Engineer: The target is an archaeal PRC-barrel domain-containing protein: MKTKNMIGLKVITLDAQNLGEIDGVHADINTWKITDLDVKLNREAIKEMGLKKPKLGALIVCIPITYVKRFGDVITLNHTQEDIKNLKESTTTQNNKTSSDS

The starting design is a 91-residue minibinder: SIVVELEVDPNGRMRLRIFLPSGFVGEFTGVASAAAIFRLIDLIRAVKNGEPLPPSFGETEQIIYNIFANLSKRELDELIRKAERARRQLQ

The two are predicted to dock like this:
Amino acid sequence: MKTKNMIGLKVITLDAQNLGEIDGVHADINTWKITDLDVKLNREAIKEMGLKKPKLGALIVCIPITYVKRFGDVITLNHTQEDIKNLKESTTTQNNKTSSDS
Amino acid sequence: SIVVELEVDPNGRMRLRIFLPSGFVGEFTGVASAAAIFRLIDLIRAVKNGEPLPPSFGETEQIIYNIFANLSKRELDELIRKAERARRQLQ
Repeated sequence: MKTKNMIGLKVITLDAQNLGEIDGVHADINTWKITDLDVKLNREAIKEMGLKKPKLGALIVCIPITYVKRFGDVITLNHTQEDIKNLKESTTTQNNKTSSDS
Repeated sequence: SIVVELEVDPNGRMRLRIFLPSGFVGEFTGVASAAAIFRLIDLIRAVKNGEPLPPSFGETEQIIYNIFANLSKRELDELIRKAERARRQLQ
């Protein structure tokens, strides 16, 4: 693996879809292990996943490092685009506390 | 400008968030420790000085080093100063 900056690298799903690019990292400050990556979704990915595009800024998905298959010139995932959609939607719907009872 | 935010929860865990001018967000979590922030600052100083990481450091530390390597010396100085401010909050 090359020691190039990973910010801006493409992220490719298991089913060969381009999600967008790395925008940030989450790490344990004591061990220095990376735990999660922030991916800035591109417009095509947002559209294909049926997600709402924000008025300002970018739509970010935070994926666990365990989803990464390979760190190379691109980042490849061991999960599909549908898996990423489900992850993002799961995070979004957690704010709903409607008690119909759920 | 560069923003450094530090939060400490009741369980003694910290979240240190770094926002770069490019919009990059780095989030560092774990047991709250001024020494842990100091080690991060040492890594950033190594970037500023063009010093390599020791061979004992793994691939993930090198990834973090390379993220900061795209900053200018002025930006690295700002990051160091703000991270030092956060470290002092834990002392």

How does it sit?

Analyst: Every structure and binding outcome here comes from computational prediction, not measurement. The binder's third strand pairs with a target strand, with backbone hydrogen bonds to target V25, A27 and I29. Along it, binder F24 rests against target I7, D23, G24 and V25, and binder F28 against target A27 and I29. The binder's first helix meets target I29 and W32, while its second covers target M6, I7, W32 and I34. From here on, residues are the binder's unless I say target, and the template is the best design so far.

Engineer: What do G26V and E61L do together?

Analyst: Predicted affinity rises sharply, and this variant becomes the template. On the third strand, G26 only grazes target V25, whereas valine packs against it and generally suits strands better. In the second helix, leucine replaces a charged side chain against target W32. F24 also reaches target I22. Both mutations plausibly improve nonpolar packing, but their contributions can't be separated.

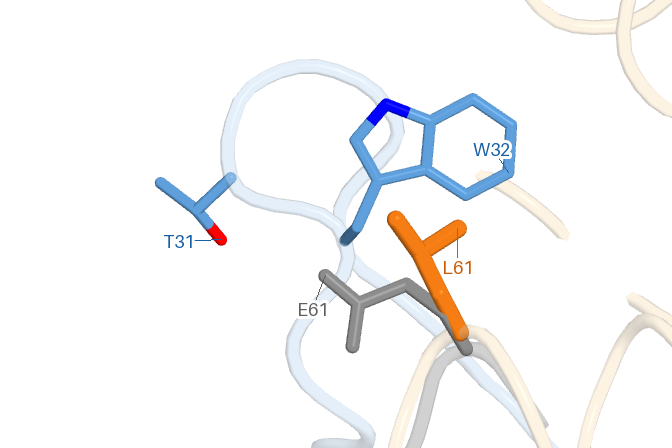
E61L beside target T31 and W32, with the old side chain gray, the new one orange and target residues blue. Here and below, any dashes link polar atoms that lie close in one sampled model; only those that persist from model to model count as bonds in the text.

Engineer: And L20V with F28I?

Analyst: That pair is predicted to be very harmful. Second-strand position 20 hardly reaches target I7 either way. F28 spans target A27, I29 and W32, but isoleucine retains only target I29. L43 also leaves target W32, and T60 leaves target I34. Losing the broad ring is the likelier cause, though it isn't isolated.

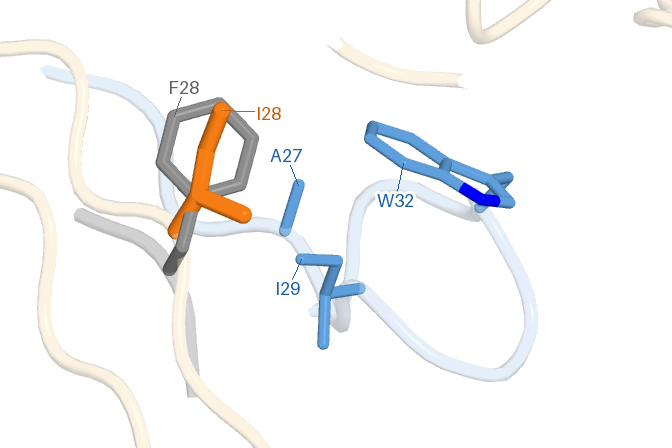
F28I with target A27, I29 and W32.

Engineer: What about F24Y alone?

Analyst: It underperforms the template in silico. Tyrosine keeps target I7 and D23 but gives up target I22, G24 and V25, and V26 comes away from target V25. The added hydroxyl may fit poorly in this largely nonpolar patch.

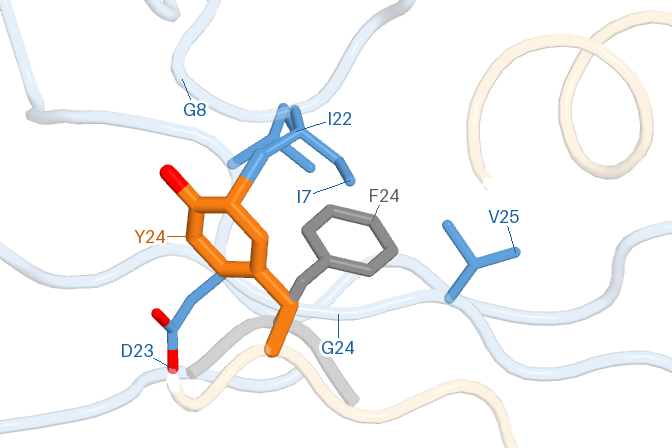
F24Y among target I7, I22, D23, G24 and V25.

Engineer: How does L40R fare in the first helix?

Analyst: Predicted affinity falls. Arginine still lies against target W32, adds packing on target I29 and hydrogen-bonds to the backbone of target D28 and I29. Partly burying a charge may cost more than those bonds repay.

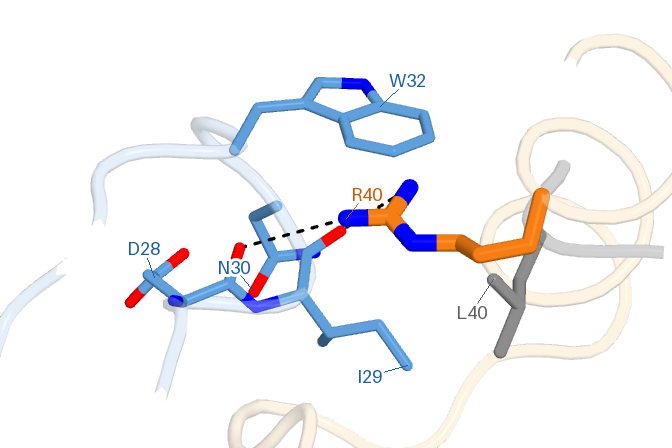
L40R near target D28, I29, N30 and W32.

Engineer: And Q62E in the second helix?

Analyst: It is predicted to be harmless, with no gain, so the template stays. Glutamine has no consistent partner, while glutamate touches target M1. A contact at the very end of the chain may be worth little.

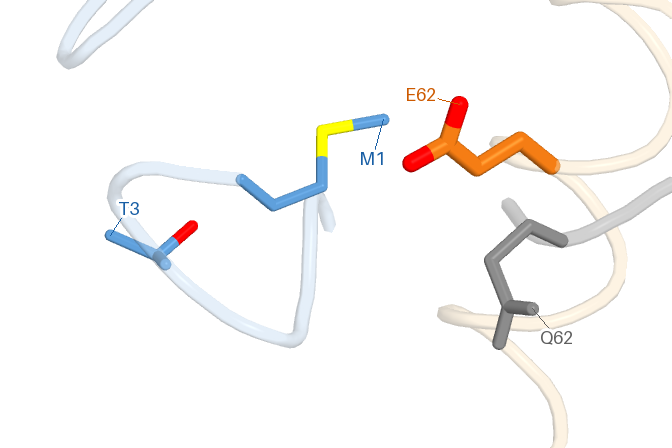
Q62E with target M1 and T3.

Engineer: What happens with A36M and L43Y?

Analyst: Predicted affinity holds about level. Both first-helix positions keep their partners, target I29 and W32 respectively, and methionine extends to target N30. F57 gains target W32, but M14 loses target I29 and V31 loses its hydrogen bond to target N30, so gains and losses may cancel.

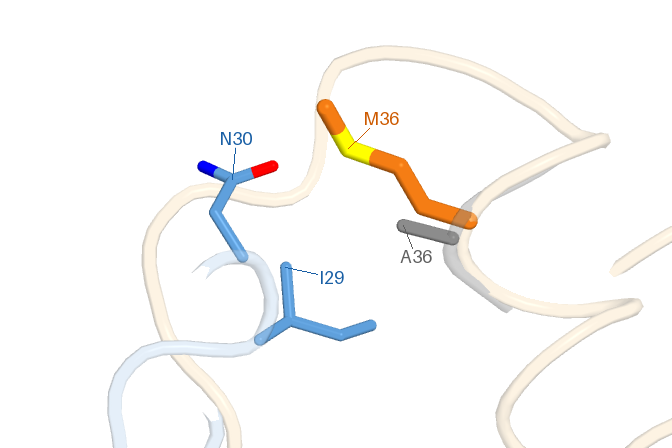
A36M beside target I29 and N30.

Engineer: Suppose F24Y comes with N70H?

Analyst: The combination is computed to be unfavorable. Tyrosine again holds only target I7 and D23. In the second helix, N70 hydrogen-bonds to target N5, whereas histidine lies against target K4 and N5 without that bond. F24Y could account for the decline by itself.

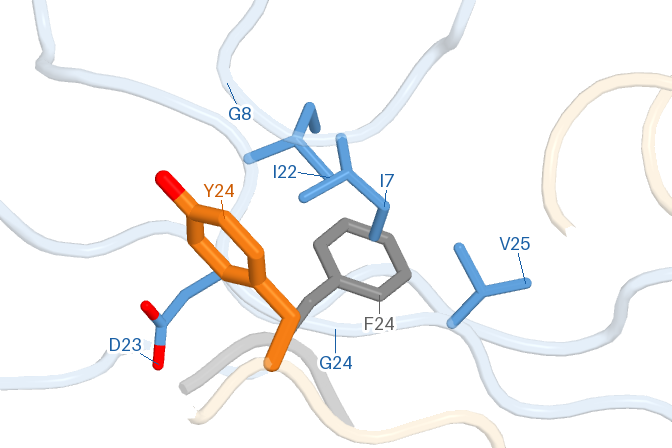
F24Y shown against target I7 and I22 through V25.

Engineer: What does M14F do on the second strand?

Analyst: It makes little difference in silico. Methionine and phenylalanine both rest on target I29, suggesting that either nonpolar side chain serves.

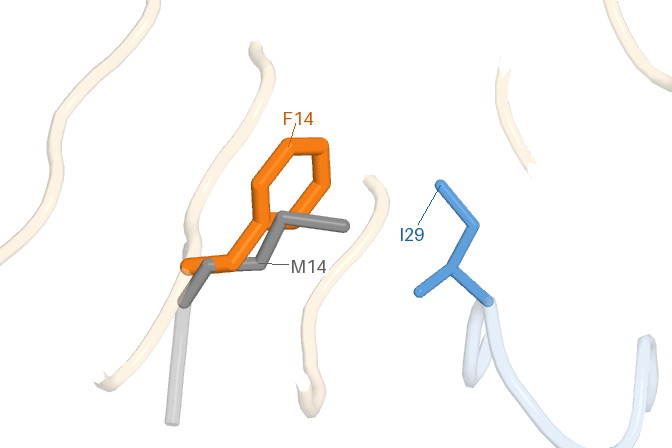
M14F next to target I29.

Engineer: How about F24W with N70Q?

Analyst: This variant underperforms in silico. Despite its size, tryptophan keeps only target I7 and D23, perhaps because it can't settle where phenylalanine does. Glutamine loses the hydrogen bond to target N5 and merely brushes target I7.

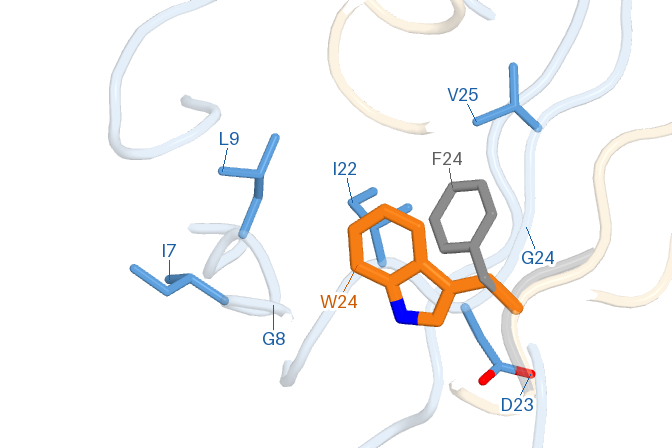
F24W amid target I7, L9 and I22 through V25.

Engineer: And N70Q with T29S?

Analyst: Predicted affinity is essentially unchanged. Serine preserves the third strand's backbone bonds to target A27 and I29, and glutamine touches target N5 without hydrogen-bonding. That bond looks dispensable, which points toward tryptophan as the trouble in the previous variant.

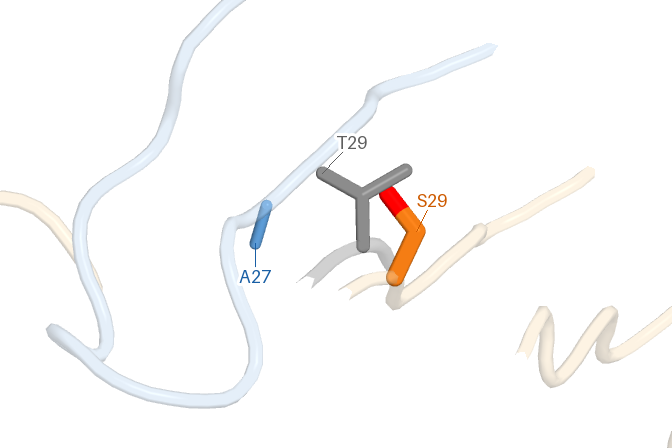
T29S beside target A27.

Engineer: What comes of F24M plus I63A?

Analyst: They are predicted to be harmful together. Methionine retains target I7, G24 and V25 but misses target I22 and D23. In the second helix, I63 packs against target I34, which alanine scarcely reaches. Either loss of packing could matter.

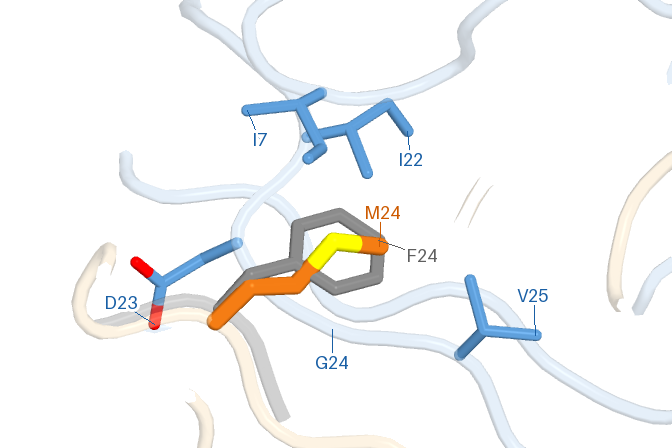
F24M with target I7 and I22 through V25.

Engineer: What about T60D in that helix?

Analyst: It outperforms the template in silico and is carried forward with G26V and E61L. Like threonine, aspartate lies against target K33 and I34, but it adds a hydrogen bond to the backbone of target I34. F57 gains target W32 and I64 gains target V25, though L43 leaves target W32. The bond, the repacking or a negative charge near the target's lysine may contribute.

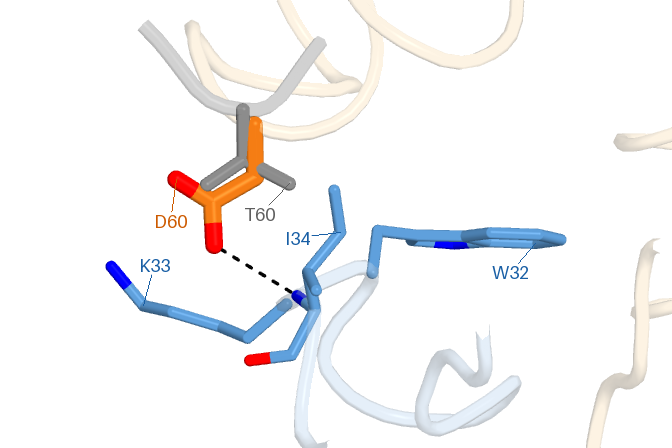
T60D alongside target W32, K33 and I34.

Engineer: How does F28Y do on this template?

Analyst: Predicted affinity drops. Tyrosine keeps target A27, I29 and W32, but the binder shifts: M14 and A36 lose target I29, and R39 loses target W32. New hydrogen bonds from S33 to target N30 apparently don't compensate. Accommodating the hydroxyl may disturb the surrounding packing.

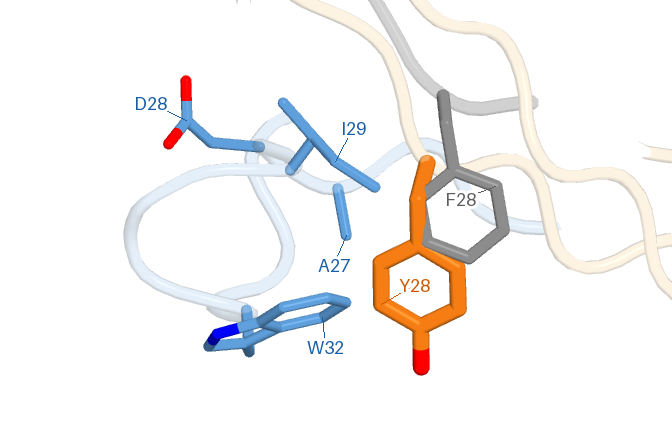
F28Y among target A27, D28, I29 and W32.

Engineer: And P21T with I63W?

Analyst: That is computed to be unfavorable. Loop position 21 has no lasting target contact either way. Tryptophan adds target M1 and V25 to isoleucine's partners, target M6 and I34, but the binder moves, separating A36 from target I29 and D60 from target K33. The ring may be too bulky, although removing proline could also affect the fold.

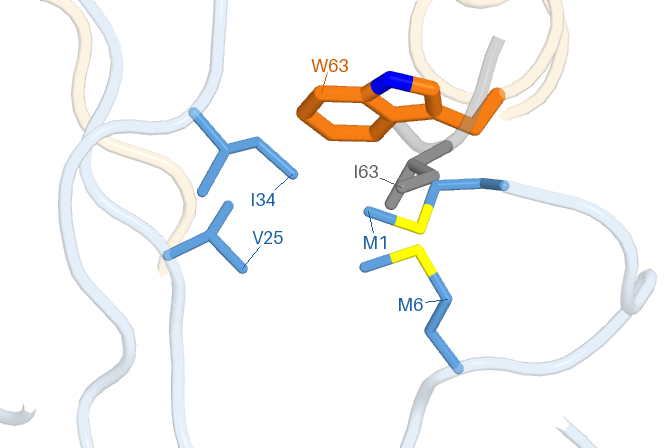
I63W with target M1, M6, V25 and I34.

Engineer: What if F24Y is paired with V31Y?

Analyst: The pair underperforms in silico. Here Y24 keeps all of phenylalanine's partners, though V26 again loses target V25. On the third strand, Y31 retains the backbone bond to target N30 but not valine's packing there. Lost contacts at position 24 therefore can't explain every decline involving F24Y.

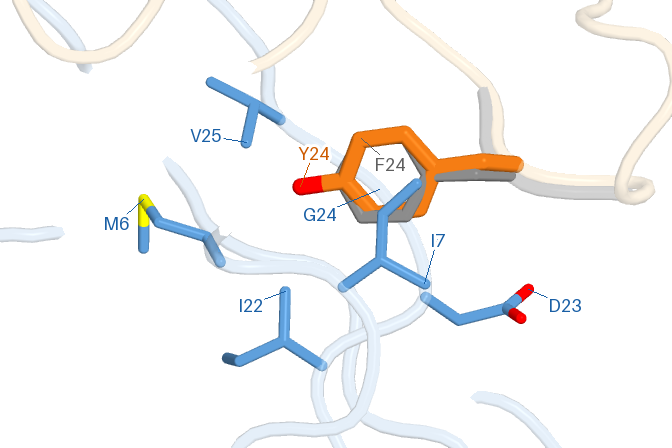
F24Y near target M6, I7 and I22 through V25.

Engineer: How do F24L and E27D compare with the template?

Analyst: Predicted affinity falls. Leucine keeps target I22, D23 and G24 but loses the nonpolar target I7 and V25. Aspartate maintains strand pairing while dropping glutamate's hydrogen bond to target H26. Both side chains may be too short, and neither mutation is isolated.

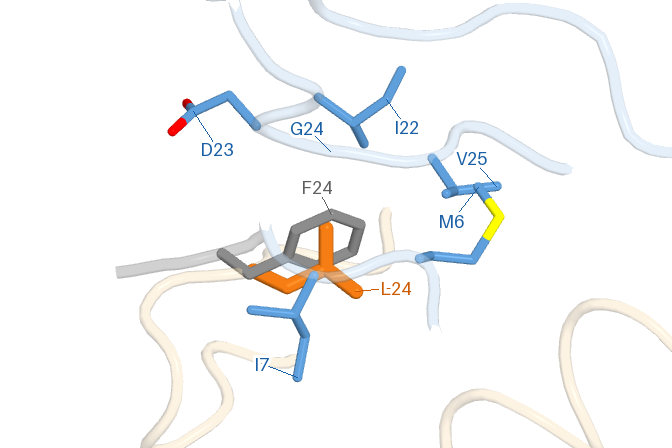
F24L beside target M6, I7 and I22 through V25.

Engineer: And A36K with L61A?

Analyst: Together they are predicted to be harmless, without improving the template. Lysine keeps target I29 and adds target N30, and alanine at 61 still touches target W32. D60 loses its bond to target I34, so neither that bond nor leucine at 61 seems essential in this setting.

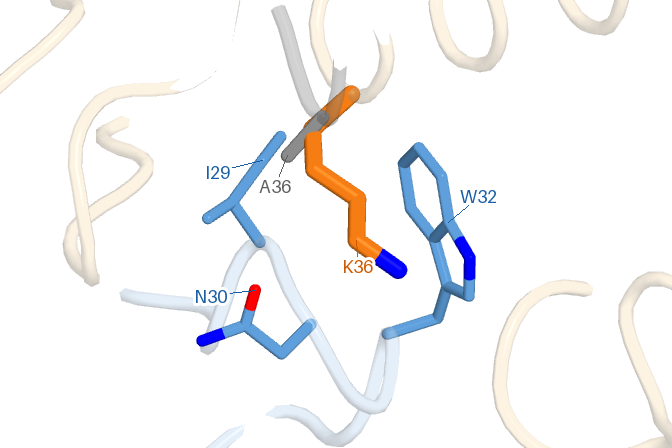
A36K with target I29, N30 and W32.

Engineer: What does E27F do?

Analyst: It is computed to be neutral. Phenylalanine loses the hydrogen bond to target H26 but still lies against it, and the backbone bonds to target V25 and A27 persist. The side-chain bond seems optional, casting more suspicion on F24L in the earlier pair.

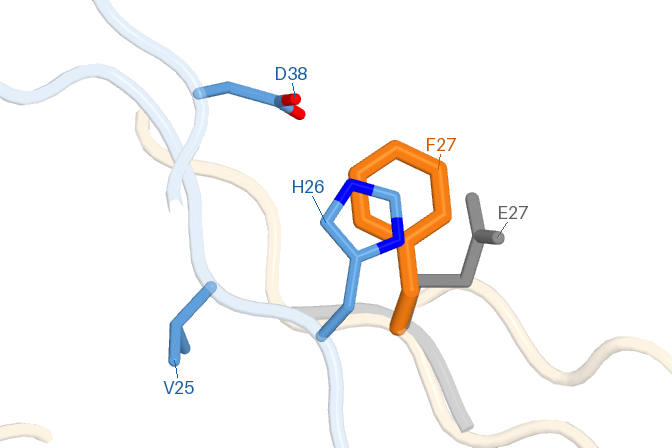
E27F near target V25, H26 and D38.

Engineer: And T29F?

Analyst: Predicted affinity stays about the same. The backbone bonds to target A27 and I29 remain, and the ring adds packing on target H26, A27, D28 and T35. The contacts don't explain why that brings no gain.

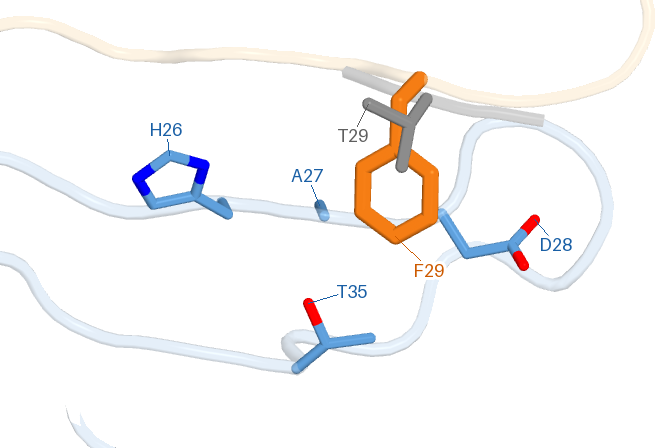
T29F against target H26, A27, D28 and T35.

Engineer: Which design is best overall?

Analyst: The one carrying G26V, T60D and E61L. It far outperforms the start in silico, and its interface is predicted with confidence: SIVVELEVDPNGRMRLRIFLPSGFVVEFTGVASAAAIFRLIDLIRAVKNGEPLPPSFGEDLQIIYNIFANLSKRELDELIRKAERARRQLQ

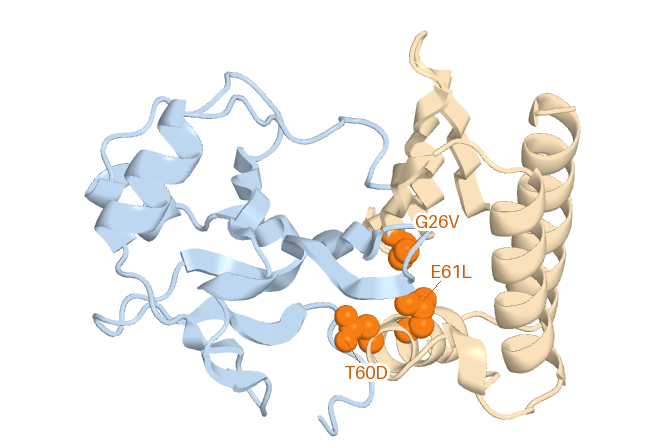
The final complex, with the target pale blue, the binder pale orange and side chains that differ from the start as orange spheres.

Engineer: So what does this target want from a binder?

Analyst: The predictions favor a strand paired along target D23 to I29, flanked by closely fitting nonpolar side chains. Phenylalanine is preferred at 24, against target I7 and I22 through V25, and at 28, against target A27, I29 and W32. They also favor valine at 26 together with leucine at 61, aspartate at 60 beside target K33 and I34, leucine over arginine at 40, and probably a medium-sized nonpolar residue at 63.

Positions 27 and 29 seem to work mainly through their backbones and accept varied side chains, while 14, 36, 43 and 62 also show latitude. The predictions argue against hydroxyls on either key phenylalanine, resizing those rings, or burying a charge beside target W32. Extra contacts alone don't reliably raise predicted affinity, especially when the binder shifts to make them.